# Design review: an antibody Fv against a Lactobacillus HTH crp-type domain-containing protein

The target, an HTH crp-type domain-containing protein from Lactobacillus (possibly a single domain of it): MISKIVTSIPVTYDTFHKPGLNMIQCLILQLINTYDDGIGTEVSNKVIANFFSISTRTVSRSISKLEKLKYISTIYDRNKAIRIIHVLEEE

The starting Fv, numbered sequentially along each chain: VH: EVKLDETGGGLVQPGRPMKLSCVASGFTFRKFWMNWVRQSPEKGLEWVAQIKNKNNNYETYYSDSVKGRFTISRDDSKSSVYLQMNNLRVEDMGIYYCTGGGQFGSYWGQGTSVTVSS VL: DVVMTQTPLSLPVSLGDQASISCRSSQSLLGIDGNTYLRWYLQKPGQSPKVLIYKASNRASGVPDRFSGSGSGTDFTLKISRVEAEDLGVYFCSQSVNYPYTFGGGTKLEIK

Predicted starting complex, target first:
Amino acid sequence: MISKIVTSIPVTYDTFHKPGLNMIQCLILQLINTYDDGIGTEVSNKVIANFFSISTRTVSRSISKLEKLKYISTIYDRNKAIRIIHVLEEE
Amino acid sequence: EVKLDETGGGLVQPGRPMKLSCVASGFTFRKFWMNWVRQSPEKGLEWVAQIKNKNNNYETYYSDSVKGRFTISRDDSKSSVYLQMNNLRVEDMGIYYCTGGGQFGSYWGQGTSVTVSS
Amino acid sequence: DVVMTQTPLSLPVSLGDQASISCRSSQSLLGIDGNTYLRWYLQKPGQSPKVLIYKASNRASGVPDRFSGSGSGTDFTLKISRVEAEDLGVYFCSQSVNYPYTFGGGTKLEIK
């Protein structure tokens, strides 16, 4: 049985060959892909940080870099205090 | 408007194969995970199979009752998902729906009927 | 497998009544991302299921205010504040937290 608890991520050659990203940034993007089923994901920095055993500061910086380079977009719903991450298609 | 249109059902003898198709429109098909769900009077609604998107390597998942006999696939260029059903059994009969276009269960097609008659 | 138990199996009502349908899961439907993967559907005669509620309490687009979902963990309720004729049919719940995804057995809402 496979659950919504993500314990592994699939990786390929393309996973690690994203222009402008270092290794952990590529892995963070791939983890976000496992949560984004087409409508975006509310996955938190804490969940990402725990998966890789890294600080939430490192995750936050990586998310900012991914957004700056247009790998993701984020929408913040102030009323619900939630962040929604959409993985953008590569050109 | 989201639209899902299943085809390919009909009458089939036990042990024979059948392939179902589902054509999607009104959403960016290639981004979404897609599922097949079947419905029978005896067992109600049963999830059958799922195929993930390209970013998740098109990974597939199956219920135990169909594992090894059924294969889900997709063609993003045609906005289509398929279910190849081999070695059909009487217990496989029912109405087969494709569902997706959001999270699981967000949109459903009209269904296609599969009758397995000995 | 996560077992989804609906009660009642049949719910006769008069138009304008409040209706309440229960769905109980054998395991928590709370995902690691903090979302509850519980959906409610209505299947009208001769039609496919249509989503009413997602994430336990969020109304899908076009679903009237008289429908509300509540609950958390393993116990969930769908309420219809004033039943109308168009609300008749079979209601299902589902979970999508663990494979295989599973459905409740259904609750038929019908006129007394």

None of these antibodies was made or assayed, and every structure and binding effect described here is a prediction.

## 1. VL Y99T

Predicted binding was unchanged by VL Y99T, in CDR-L3. Neither the tyrosine nor the smaller threonine kept a consistent contact with the target, so the ring apparently had little to contribute in this setting. VL I32 picked up a contact with target V47, to no evident benefit. The starting design remained the parent sequence.

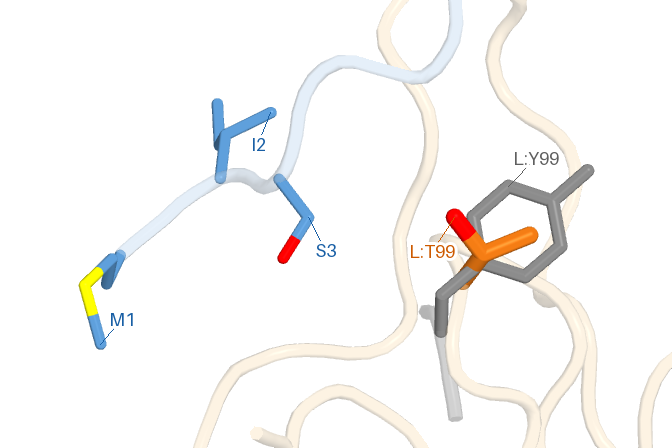
VL Y99T beside target M1, I2 and S3, with the old side chain in gray, the new one in orange and target residues in blue. Dashes in these pictures mark polar contacts in a single prediction; a bond that most other predictions lack is treated as absent in the text.

## 2. VH K31Y

The CDR-H1 change VH K31Y was predicted to be neutral. The lysine had only grazed target D37, G38, V87 and E89, whereas the tyrosine lay against E89 and made a backbone-to-backbone hydrogen bond with G38. Nearby, VH W33 reached target T34, and VH N55 and N56 gained hydrogen bonds to target N33. Removing a positive charge near acidic residues may have offset these additions. The change was not kept.

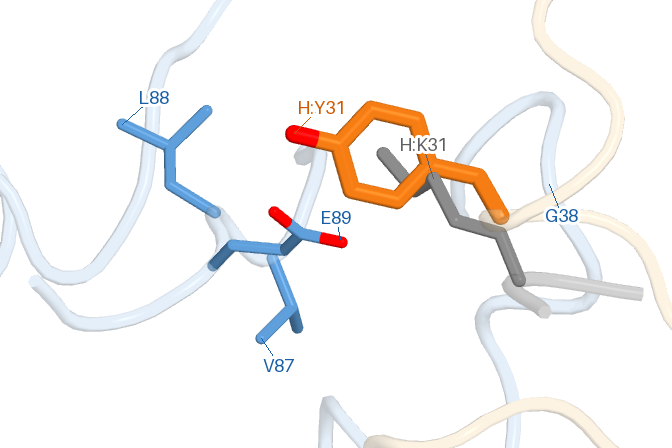
VH K31Y with target G38, V87, L88 and E89.

## 3. VL I32G

With VL I32G, in CDR-L1, predicted affinity increased. The isoleucine had rested against target I5 and Y35. Glycine gave up those contacts and instead hydrogen-bonded, backbone to backbone, with target K4. VL V97 now met target I5, VL Y99 met S3, and VH W33 met T34.

Removing a branched side chain probably let the loop settle closer to the target's N-terminal segment, an arrangement that seemed worth more than the hydrophobic contact. This candidate became the parent sequence.

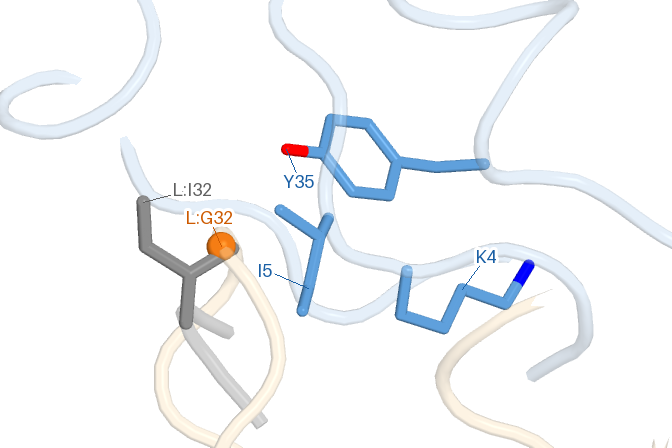
VL I32G with target K4, I5 and Y35.

## 4. VL Y101S

The calculation favored VL Y101S, in CDR-L3. The tyrosine had been in marginal contact with target S3, and the serine made no lasting contact. VL V97 also stopped nestling against target K4, so the contacts did not explain the gain. One possibility is that the smaller residue left more room for the target's N-terminus. The change joined VL I32G in the parent sequence.

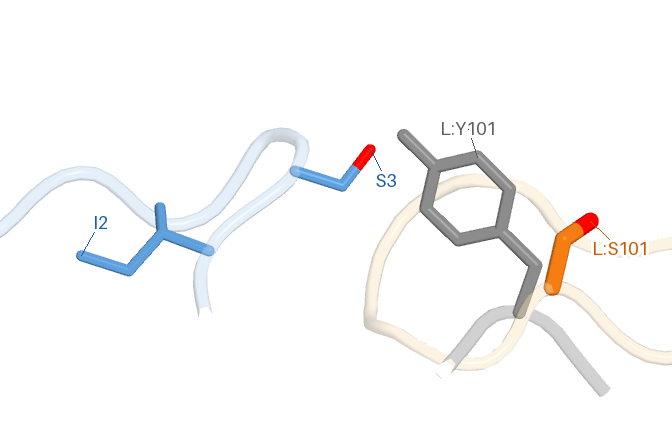
VL Y101S with target I2 and S3.

## 5. VL V97F

VL V97F, also in CDR-L3, was predicted to be deleterious. The valine had made a backbone hydrogen bond with target K4 and leaned against I5, while the phenylalanine only skimmed I2 through I5. The Fv shifted on the target, VL G32 lost its own backbone bond to K4, and VL D33 came away from target Y35 and V43.

The ring was probably too bulky for this close approach. New hydrogen bonds from VH K31 to target V87 and from VH G102 to target D37 did not compensate, and valine was retained.

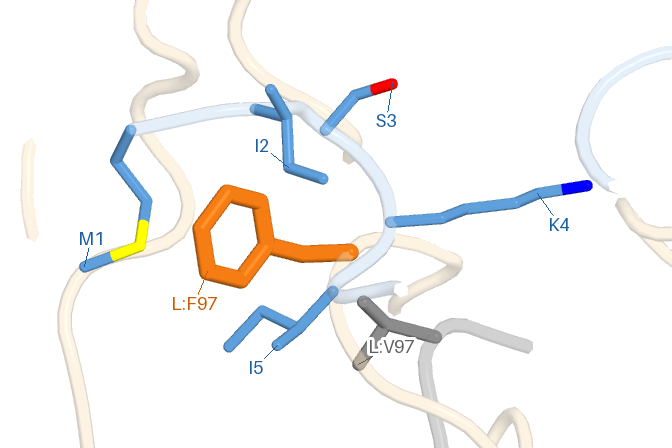
VL V97F with target M1 through I5.

## 6. VL N98S

Predicted binding was reduced by VL N98S, at the next CDR-L3 position. The asparagine had lightly brushed target M1, S3 and I5, and the serine was similarly peripheral to I2 and S3. The clearest difference was that neighboring VL V97 lost contact with target I5. Asparagine may have helped shape the loop, although such light contacts left the cause uncertain. The parent sequence stood.

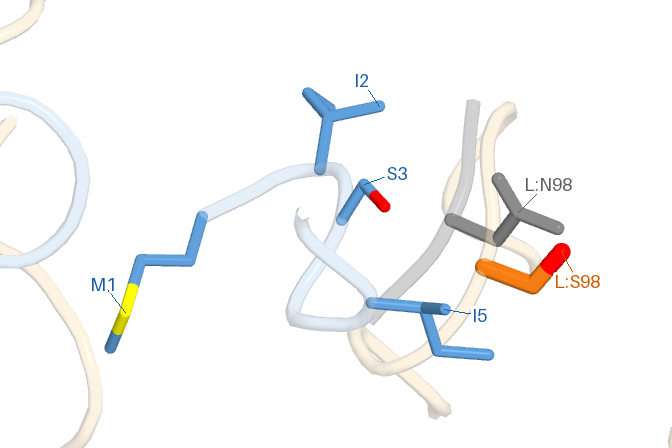
VL N98S with target M1, I2, S3 and I5.

## 7. VL L30I

The calculation showed no preference between the parent sequence and VL L30I, in CDR-L1. Neither residue engaged the target consistently, and the exchange preserved size and hydrophobicity. VL V97 again lost its contact with target I5, this time without a penalty, so that loss alone was a weak explanation for the VL N98S result. Leucine stayed.

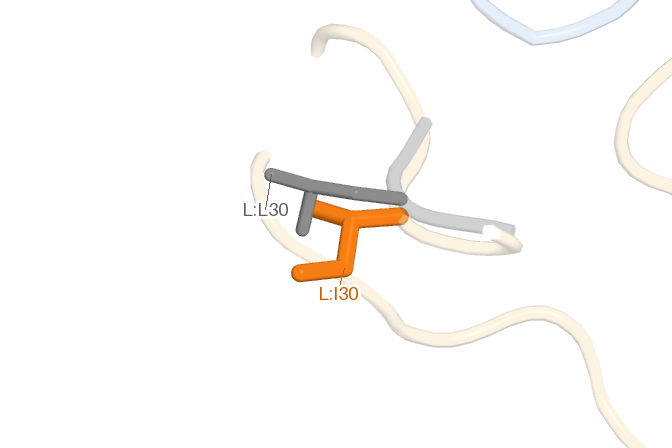
VL L30I, with no target residue near enough to be drawn.

## 8. VL Y99F

The predicted effect of VL Y99F was negative. In the current parent sequence, this CDR-L3 tyrosine lay along target M1, I2 and S3 and hydrogen-bonded to the I2 backbone. Phenylalanine, lacking the hydroxyl, kept only the M1 contact. Elsewhere, VL N35 traded its close contact with target E42 for a hydrogen bond.

The hydroxyl probably helped hold the ring against the N-terminus. The neutral result for VL Y99T came before the tyrosine had engaged the target, which suggests that the position's value depended on the changes adopted since. Tyrosine was kept.

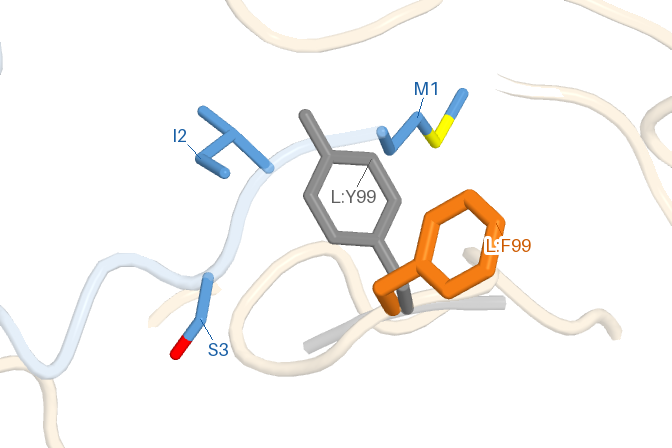
VL Y99F with target M1, I2 and S3.

## 9. VH G101N

Predicted affinity decreased with VH G101N, in CDR-H3. The glycine had no persistent target contact, whereas the asparagine pressed against target D37 and hydrogen-bonded to it. VH K31 gained a bond to the target V87 backbone, and VL N35 lost contact with target E42.

The added bonds would not have foretold this result. A side chain may have crowded the site or restricted a glycine-rich loop, and the candidate was set aside.

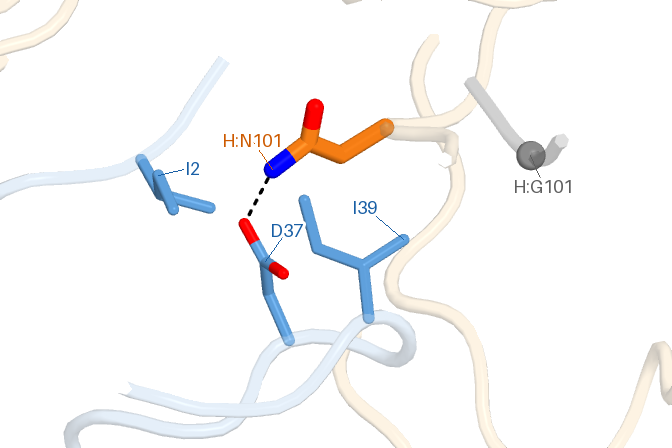
VH G101N with target I2, D37 and I39, the old binder being superimposed on the new pose.

## 10. VL G31Y

VL G31Y, in CDR-L1, was disfavored by the calculation. The glycine had sat at the fringe of target K4, and the tyrosine reached helical Y35. VH Q103 also gained a backbone hydrogen bond to target D37. However, VL Y37 lost target K4, VL N35 lost E42, and VL V97 lost I5.

As with position 32, the result suggested that this stretch of CDR-L1 fitted better without bulky side chains. Glycine remained.

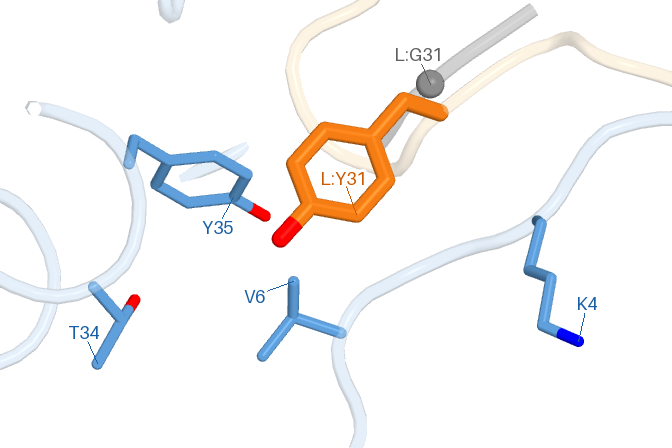
VL G31Y with target K4, V6, T34 and Y35.

## 11. VL N35G

Predicted binding was improved by VL N35G, further along CDR-L1. The asparagine had sat against target E42, which the glycine hardly reached. VL S57, in CDR-L2, gained a hydrogen bond to target K80, while contacts lapsed between VH F32 and target I39, VH W33 and T34, and VL V97 and I5.

Trimming the side chain may have let CDR-L2 approach K80, though the mixed gains and losses did not establish a cause. The parent sequence now carried VL I32G + Y101S + N35G.

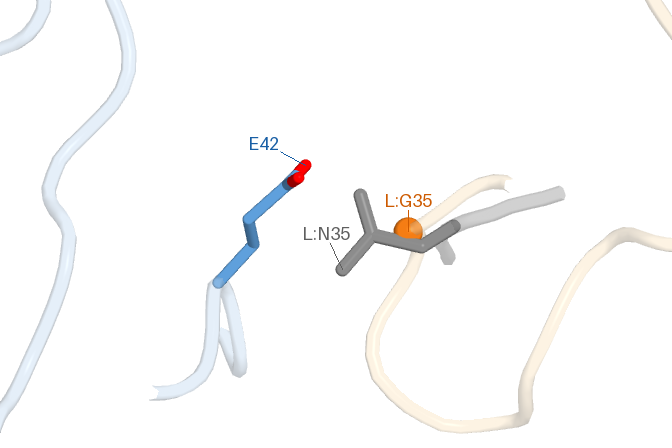
VL N35G with target E42.

## 12. VH W33K

VH W33K, in CDR-H1, was predicted to be strongly deleterious. The tryptophan had covered target D36 and D37 and made a backbone-to-backbone hydrogen bond with D37. Lysine stayed against D37 and formed a salt bridge with it, but lost both the D36 contact and the backbone bond.

Although this target loop is acidic, a flexible, charged chain was evidently a poor substitute for a broad, rigid ring that probably also positioned the backbone. The change was rejected.

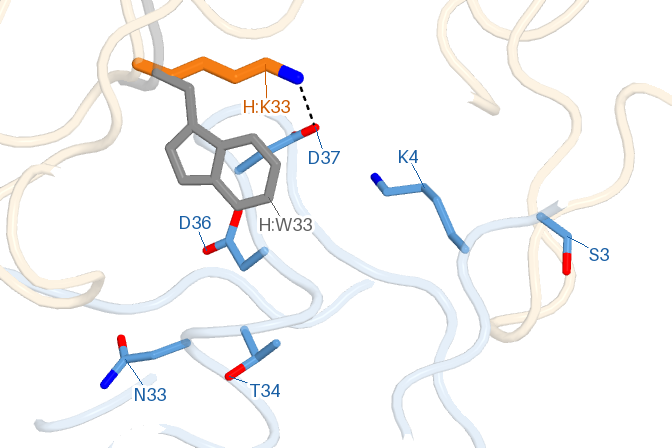
VH W33K with target S3, K4, N33, T34, D36 and D37.

## 13. VH F32N

The adjacent CDR-H1 change, VH F32N, had a negative predicted effect. The phenylalanine had rested on target G38, whereas the asparagine made only glancing contact with D37 and G38. VL Y99 lost target S3, and the bond between VH K31 and target V87 reappeared.

A glycine leaves the target backbone exposed to a flat ring, and a small polar amide probably could not cover it as well. The parent sequence was retained.

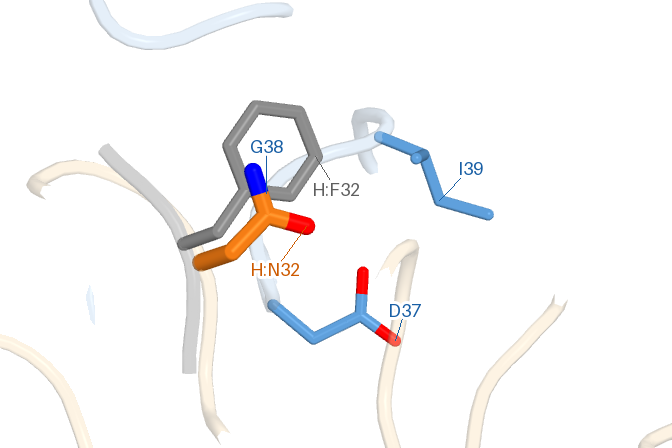
VH F32N with target D37, G38 and I39.

## 14. VH N55I

In CDR-H2, VH N55I lowered predicted affinity. Isoleucine preserved the backbone hydrogen bond to target Q30 and the close contact with N33, but its hydrocarbon side chain could not reproduce the asparagine's hydrogen bonds to N33 and E89. This polar patch appeared to need a hydrogen-bonding partner as well as a fitting shape. VH K31 again bonded to target V87 without rescuing the candidate, and asparagine stayed.

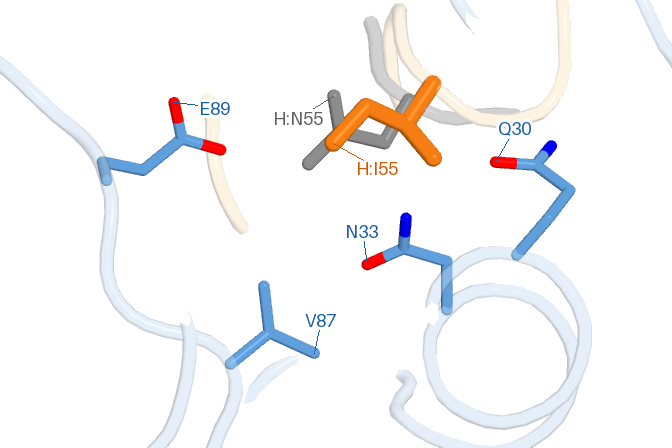
VH N55I with target Q30, N33, V87 and E89.

## 15. VH F32L

Predicted binding was also reduced by VH F32L. Unlike asparagine at this CDR-H1 position, leucine maintained the contact with target G38. VH W33 also regained target T34, and VH K31 bonded to V87, so lost contacts did not account for the outcome.

Taken together, the two substitutions suggested that hydrophobicity alone was insufficient and that the ring's size or flatness mattered, perhaps also in supporting the loop. Phenylalanine was kept.

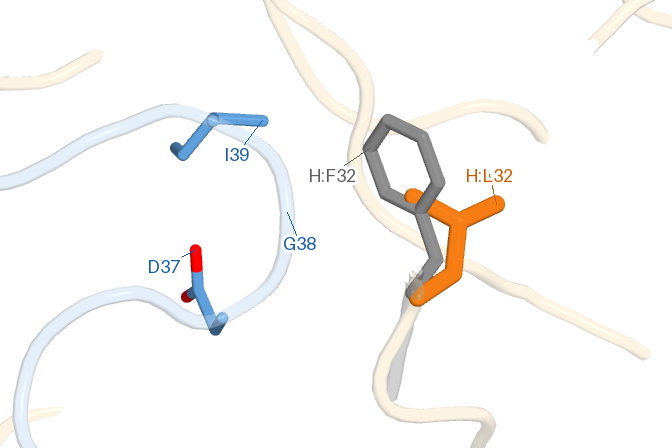
VH F32L with target D37, G38 and I39.

## 16. VL K55P

The calculation disfavored VL K55P, in CDR-L2. The lysine had formed a salt bridge with target E42, and the proline had no stable contact with the target. Losing the charge pair was the simplest explanation, although proline could also have distorted the loop. The bond from VH K31 to target V87 appeared once more without making up the loss, and the parent sequence stood.

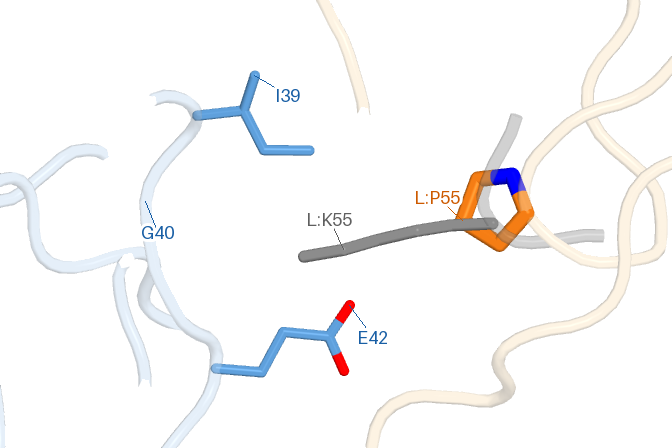
VL K55P with target I39, G40 and E42.

## 17. VH E59H

VH E59H, in CDR-H2, left predicted binding essentially unchanged. The glutamate had been just within reach of target M1 and P10, and the histidine made no sustained contact. VH W33 regained target T34 and VL S96 formed a backbone hydrogen bond to target S3, with no net benefit. The position seemed peripheral, and the change was not adopted.

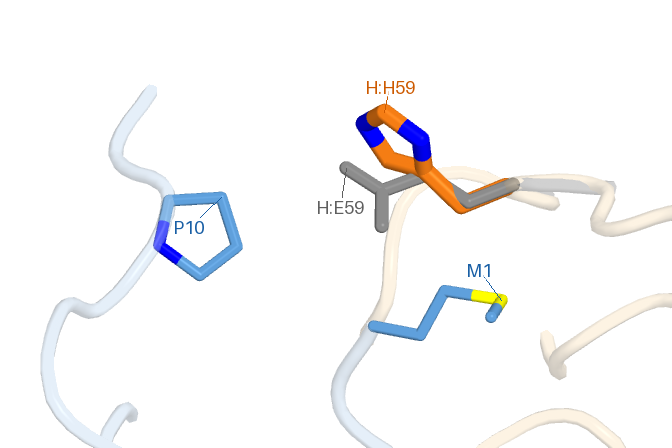
VH E59H with target M1 and P10.

## The resulting design and what the target wants

The best design was candidate 11, carrying VL I32G + Y101S + N35G. Its predicted binding was greatly improved over the starting design, and its interface was modelled with confidence.

Final sequence: VH: EVKLDETGGGLVQPGRPMKLSCVASGFTFRKFWMNWVRQSPEKGLEWVAQIKNKNNNYETYYSDSVKGRFTISRDDSKSSVYLQMNNLRVEDMGIYYCTGGGQFGSYWGQGTSVTVSS VL: DVVMTQTPLSLPVSLGDQASISCRSSQSLLGGDGGTYLRWYLQKPGQSPKVLIYKASNRASGVPDRFSGSGSGTDFTLKISRVEAEDLGVYFCSQSVNYPSTFGGGTKLEIK

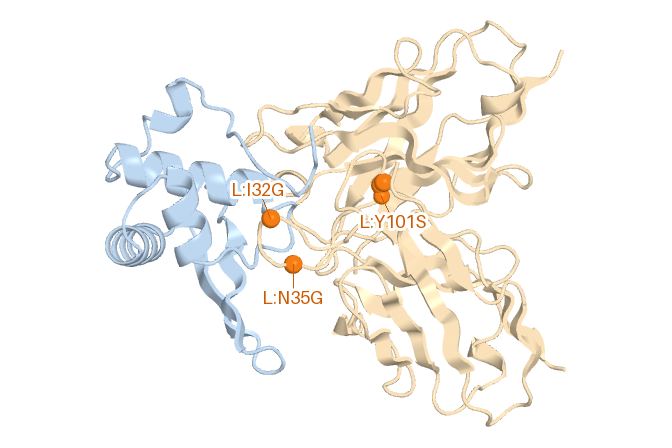
The complete final complex, with the target in pale blue, the Fv in pale orange and the side chains that differ from the start as orange spheres.

Along the target's N-terminal segment, the predictions favored a close backbone approach. VL G32 and V97 both hydrogen-bonded to the K4 backbone, VL Y37 lay against K4, and VL Y99 covered M1 through S3. The preferred residues were glycine at VL 31, 32 and 35, a compact valine at 97, asparagine at 98, tyrosine with its hydroxyl at 99, and serine at 101. Every adopted change made a VL side chain smaller.

At the target's D36–G38 loop, the predictions favored aromatic rings at VH F32 and especially W33, with glycine left at VH 101. The surrounding polar sites called for complementary partners: VH N55 for target N33 and E89, and VL K55 for target E42. Other modelled links, not varied directly, joined VH R30 to target E89, VH N56 to N33, VL D33 to Y35, T41 and V43, and VL S57 and N58 to K80.

The calculations argued against adding bulk near target K4, replacing the CDR-H1 rings, or stripping the polar groups from VH N55 and VL K55 and Y99. A new hydrogen bond or salt bridge was not enough to improve predicted binding when it came at the expense of the existing fit.